# Edits to a minibinder against ribosomal protein S24e

The target is the 30S ribosomal protein S24e from Bacteroidota.

Target sequence: MKKESKILTLHPEGKKGVNISLTRYEQIKKFIIDTVRTKKEISFGALADLAVSKLTGKFDGKVTWYIVTVKLDLEARRMIERIPGTSPHQLRIPAKKPTDPKK

Starting binder sequence: NEREQRDLVYQAMEEIYAQLNDPDGRREAIALARDAVDELRRRGVSRRILRWFVGFLAGGRDSDSAELWALVQ

Predicted structure:
């Protein structure tokens, strides 16, 4: 097996992340972003259930673990956000970027 | 209901995730996992869903899977 690049994931509260395969990170990130964008609003539990349904057999690893890991990273990077006041909490693509997109 | 139970489990996963993957706090992470399983059980989460939660916890590279699986024996 080829040695892959790794990425250190972030946590929304600044807690320690984990080093994971960049290839696996990108697969899960794409899945999360596409799903949250398509659904407009989806609970994290429903997102994780869809991930298990669609990625089991295609993804070598614990799908649920990677979903939690990458979801937290994407929240820390403000690529997805929790919708305030929802129970269970819902996820959406932020309407407003946290930084100037022009650099 | 089952959706509600899964949502409680996902919330617990997020809350203890960082401590389970912290090599300096691994022993404490097992104790936190036990407390989380006990609380979820107290709130009526089924054994099947609790085993699913433990499967998540055991998926981390730094987790001791034998101790974790004992939580739902």

All structures and binding outcomes here are computed predictions, not experimental measurements.

## Q to D at position 11 and G to V at position 60

With the binder edited from Q to D at position 11 and G to V at position 60, predicted affinity is much higher. Neither original residue touches the target consistently. D11, in helix 1, now hydrogen-bonds to target H89, while V60, in helix 3, puts a nonpolar side chain against target W65. Nearby, binder N21 gains a hydrogen bond to target W65, although helix 1 gives up some packing. Either edit could account for the gain, and this variant becomes the parent sequence.

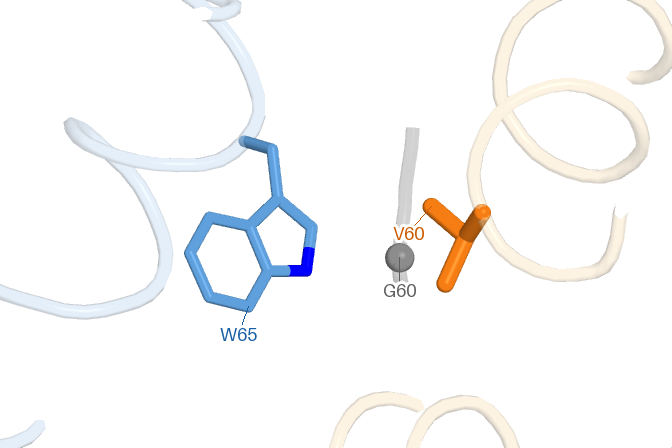
G to V at position 60 beside target W65, with the old residue gray, the new one orange and the target blue. Only one of the repeated predictions is pictured each time, with dashes for its possible hydrogen bonds; the description keeps to bonds found in a majority of the models.

## R to Y at position 6 and A to V at position 18

The variant with R to Y at position 6 and A to V at position 18 comes out far behind in the prediction. In the parent sequence, R6 forms a salt bridge with target D49, and A18 rests against target K15. The variant cannot be placed reliably, so lost charge pairing and crowding by valine are only possible explanations.

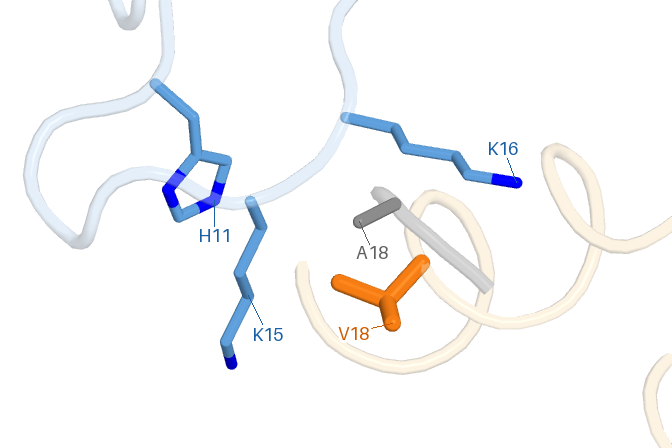
A to V at position 18, with target H11, K15 and K16.

## M to Y at position 13 and E to Q at position 14

Combining M to Y at position 13 with E to Q at position 14 gives much lower predicted affinity. Binder residue 13 trades packing against target T64 for contact with V68 and a hydrogen bond to W65. The neutral Q14 still touches target L72 but loses the salt bridge to K71, and binder Y10 loses its hydrogen bond to target D49. These losses plausibly outweigh the new tyrosine contacts.

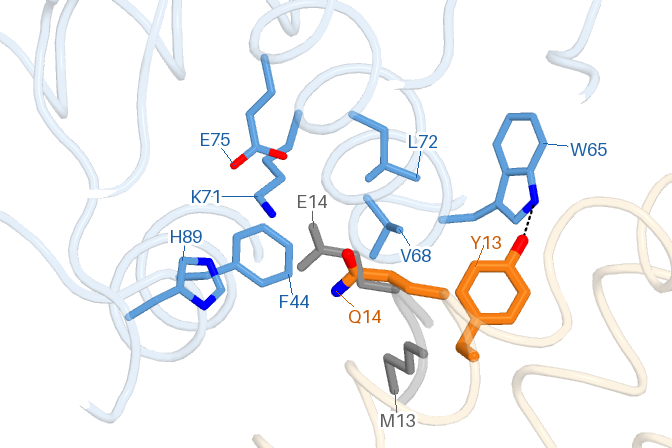
M to Y at position 13 and E to Q at position 14, with target W65, V68, K71 and L72.

## Y to R at position 10

After Y to R at position 10, the binder is predicted to bind far worse. Its Y10 lies against target F44, G45, A48 and D49 and hydrogen-bonds to D49, whereas the arginine variant has no dependable bound structure. A flexible, charged side chain probably cannot replace a flat ring on this largely nonpolar patch.

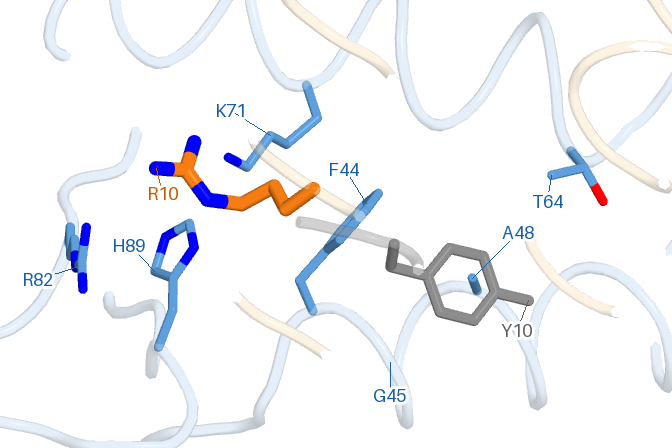
Y to R at position 10, with target residues including F44, G45 and A48.

## D to E at position 11 and N to E at position 21

Predicted affinity is much lower with D to E at position 11 and N to E at position 21. Both new binder residues retain their hydrogen bonds, E11 to target H89 and E21 to target W65. However, E21 lacks the packing that N21 makes against target V18 and W65. A longer, charged side chain may fit there poorly, though the contact changes are modest for so large a drop.

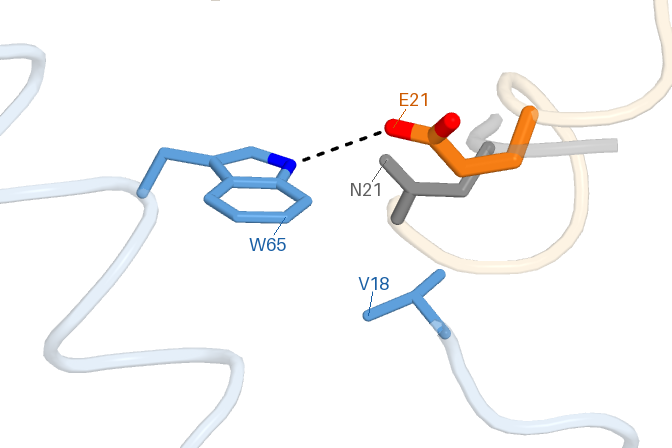
N to E at position 21, with target V18 and W65.

## R to V at position 6 and D to P at position 11

R to V at position 6, together with D to P at position 11, comes out behind in the prediction. The salt bridge to target D49 and the hydrogen bond to target H89 disappear, leaving V6 and P11 only grazing the target. Neither new side chain can make polar contacts, and proline may also strain helix 1.

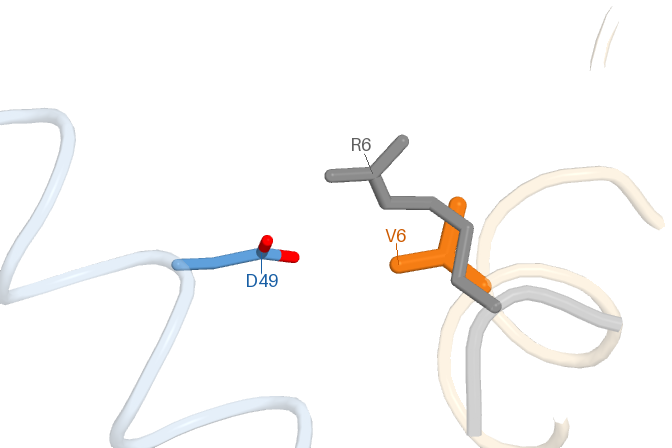
R to V at position 6, with target D49.

## E to S at position 14 and Y to S at position 17

A variant carrying E to S at position 14 and Y to S at position 17 is predicted to bind worse. Binder S14 reaches target K71 through a hydrogen bond in place of a salt bridge. Binder Y17 contacts target V18, V68, T69 and L72 and hydrogen-bonds to T69, but S17 hardly reaches this surface. Serine appears too short to engage it.

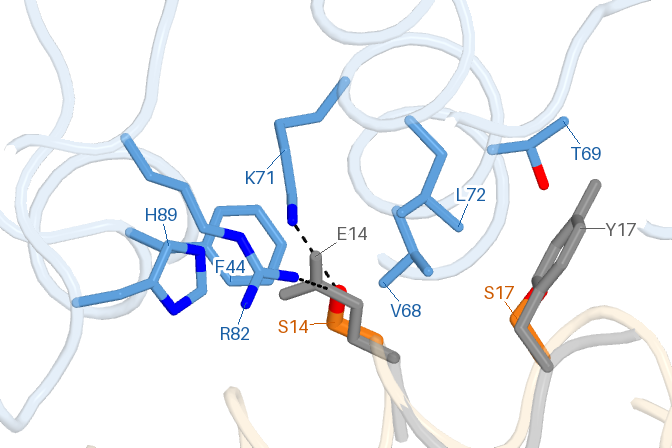
E to S at position 14 and Y to S at position 17, with target V68, T69, K71 and L72.

## E to D at position 14

With E to D at position 14 alone, predicted affinity is higher. The shorter acid keeps the salt bridge to target K71, adds another to R82, and shifts its packing from target K71 and L72 to F44 and H89. The like-charged target E75 remains close. Binder D11 also gains contact with target P88 and a hydrogen bond to the H89 backbone, and binder D7 hydrogen-bonds to target S43. Aspartate seems to let helix 1 settle more snugly, and this variant becomes the parent sequence.

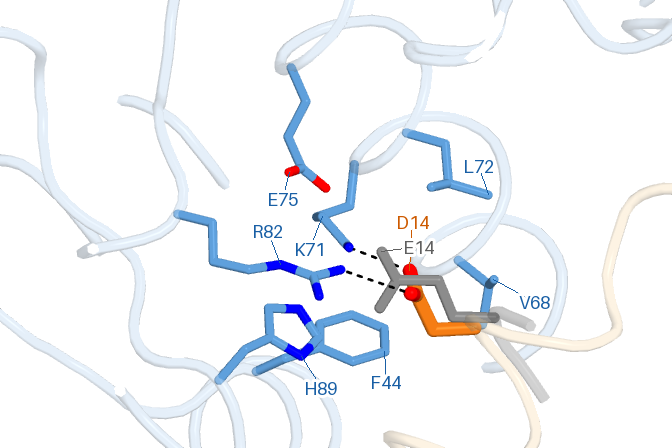
E to D at position 14, with target F44, K71, E75, R82 and H89.

## E to Y at position 4 and Y to N at position 17

The pairing of E to Y at position 4 and Y to N at position 17 comes out ahead in the prediction. Binder E4 has no lasting target contact, while Y4 lies against target P88, and aromatic rings often pair well with proline. Binder N17 covers less surface than tyrosine but preserves the hydrogen bond to target T69 and the packing against V68 and L72. The contributions cannot be separated, and both edits enter the parent sequence.

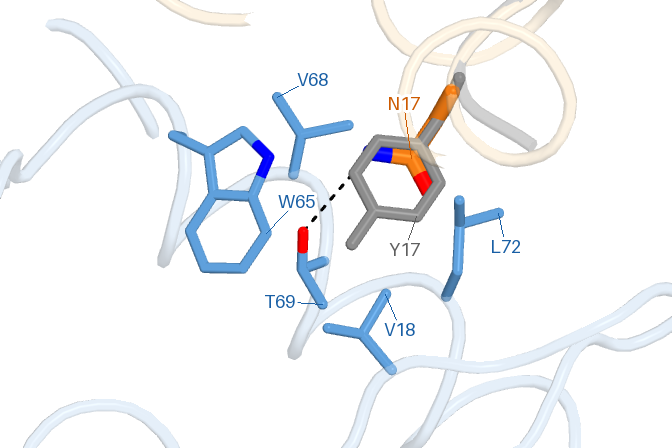
Y to N at position 17, with target W65, V68, T69 and L72.

## N to M at position 17 and N to D at position 21

Changing N to M at position 17 and N to D at position 21 leaves predicted affinity far lower. Binder M17 adds contact with target W65 but forfeits the hydrogen bond to T69. Binder D21 loses both packing and hydrogen bonding with target W65 and only brushes V18. The salt bridge from binder D22 to target K16 also goes, as does the contact of binder V60 with target W65, suggesting that this end of the interface loosens.

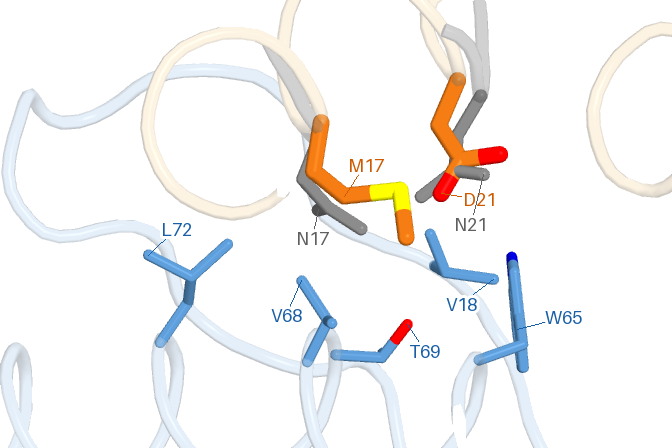
N to M at position 17 and N to D at position 21, with target V18, W65 and T69.

## D to E at position 11 and N to Q at position 21

The binder is predicted to bind much worse with D to E at position 11 and N to Q at position 21. Each edit lengthens a side chain by one carbon. E11 keeps the hydrogen bond to the backbone of target H89 but not to its side chain. Q21 still touches target V18 and W65 but no longer hydrogen-bonds to W65. These bonds may depend on exact reach as well as on the functional group.

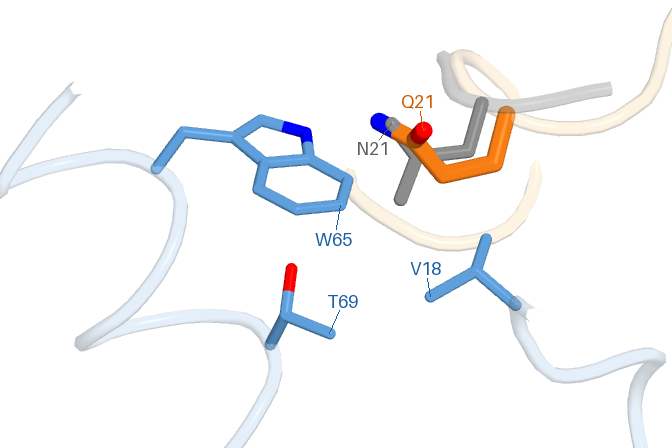
N to Q at position 21, with target V18, W65 and T69.

## L to M at position 8

The edit L to M at position 8 comes out far behind in the prediction. Both residues make only glancing contact with target P88, so the contacts do not explain the result.

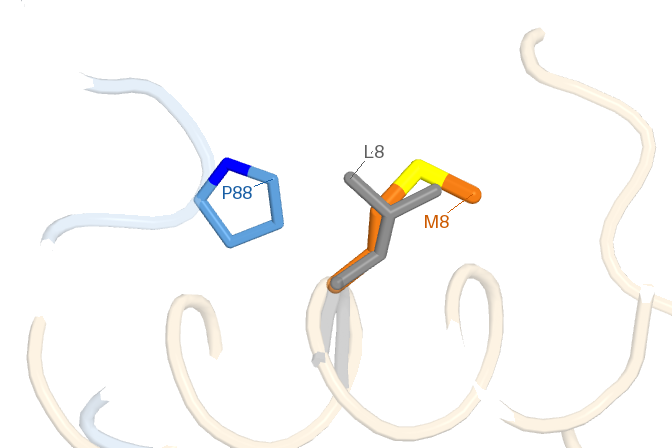
L to M at position 8, with target P88.

## D to A at position 11

Predicted affinity is far lower after D to A at position 11. In the parent sequence, D11 sits against target P88 and hydrogen-bonds to the backbone and side chain of H89. Alanine's methyl group cannot form those bonds, and the variant's placement is uncertain. This isolated edit suggests that the aspartate matters, although the contacts leave unexplained why the earlier proline variant loses less against its own parent sequence.

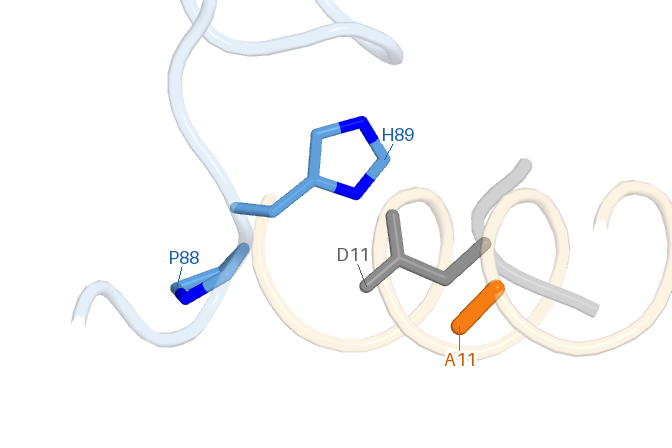
D to A at position 11, with target P88 and H89.

## N to F at position 17 and A to P at position 66

With N to F at position 17 and A to P at position 66, the variant is predicted to bind much worse. Binder F17 spreads over target W65, V68, T69 and L72 but lacks the hydrogen bond that N17 makes to T69. Binder position 66 has no persistent target contact before or after, though proline could disturb helix 4. Either effect might underlie the loss.

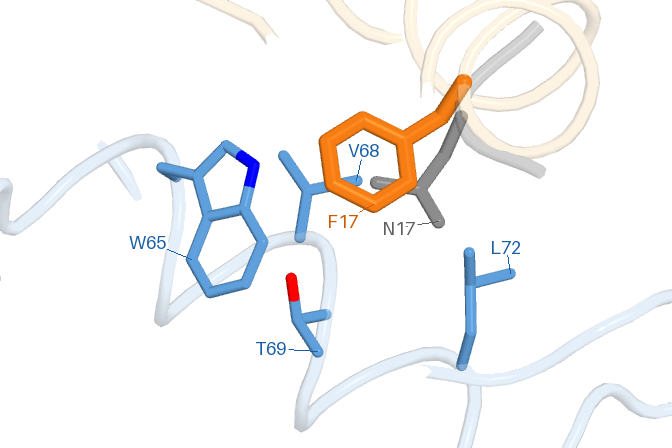
N to F at position 17, with target W65, V68, T69 and L72.

## D to E at position 7 and Y to V at position 10

Together, D to E at position 7 and Y to V at position 10 put the variant far behind in the prediction. In the parent sequence, D7 touches target P88 and Y10 covers the patch around target F44. No reliable complex emerges for the variant. Loss of the ring would fit the arginine result at position 10, but E7 may contribute too.

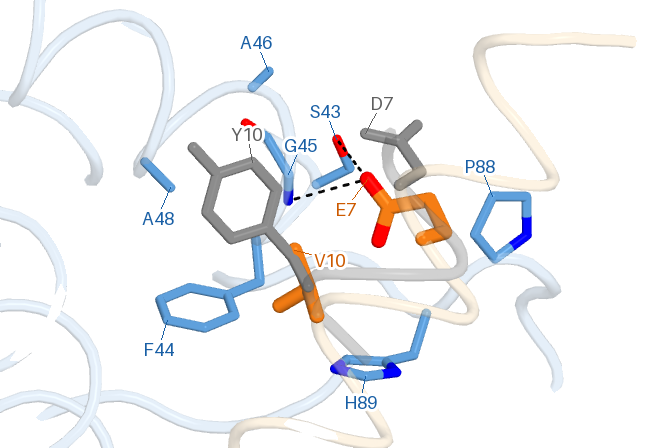
D to E at position 7 and Y to V at position 10, with target F44, G45, A48 and P88.

## D to E at position 7 and V to A at position 60

When D to E at position 7 accompanies V to A at position 60, predicted affinity is much lower. The original residues contact target P88 and W65, respectively, and the variant's structure is too uncertain to assign new contacts. Glutamate may be too long for its site, or alanine too small to reach the tryptophan.

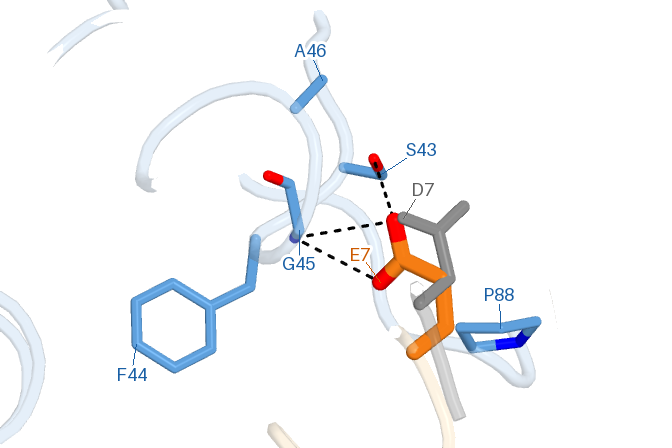
D to E at position 7, with target S43, F44, G45, A46 and P88.

## R to I at position 6 and D to Y at position 11

The variant with R to I at position 6 and D to Y at position 11 is predicted to bind far worse. It replaces the binder's charged partners for target D49 and H89 with bulky, uncharged residues and has no well-defined binding position. The result is consistent with the cost of removing D11 alone, while the share due to I6 is unknown.

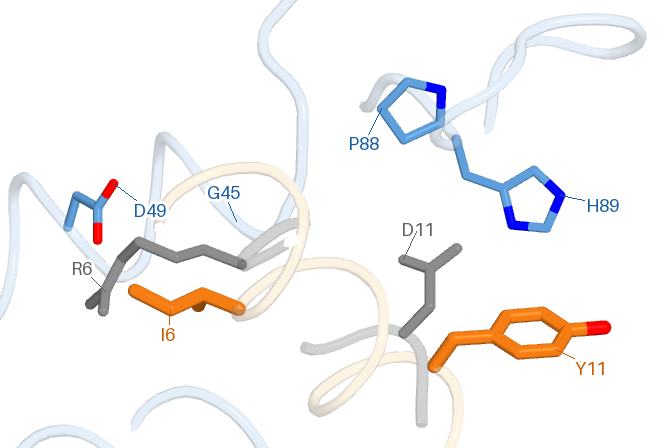
R to I at position 6 and D to Y at position 11, with target G45, D49, P88 and H89.

## Final design

The best design carries E to Y at position 4, Q to D at position 11, E to D at position 14, Y to N at position 17 and G to V at position 60. Its predicted affinity is much higher than that of the starting binder, and its interface is modelled with confidence.

Final binder sequence: NERYQRDLVYDAMDEINAQLNDPDGRREAIALARDAVDELRRRGVSRRILRWFVGFLAGVRDSDSAELWALVQ

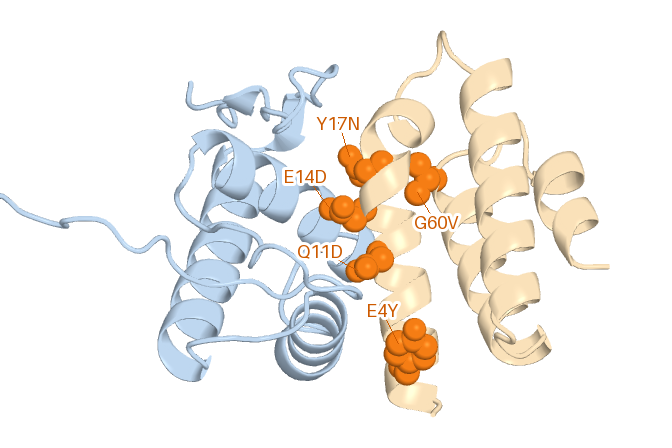
The final complex, with the target pale blue, the binder pale orange and side chains that differ from the start as orange spheres.

## What the predictions favor against this target

Binder helix 1 carries most of the interface. The clearest evidence, from single edits, favors tyrosine at position 10 against target F44, G45, A48 and D49, aspartate at 11 beside target H89, and aspartate at 14 pairing with target K71 and R82.

Paired edits suggest that binder position 17 needs a side chain that both packs and hydrogen-bonds to target T69, as asparagine and tyrosine do. They also favor asparagine at 21 and valine at 60 beside target W65. In the final model, binder Y4 and D7 add packing against target P88, binder M13 and F56 meet target T64, and binder R6 and D22 pair with target D49 and K16, respectively.

The predictions argue against removing the ring at binder position 10 or the acids at 11 and 14. Variants that lengthen the short polar residues at 7, 11 or 21 or introduce helical prolines also fall behind, although each carries another edit. Even a conservative edit at the edge of the interface can be costly in the prediction, as L to M at position 8 shows.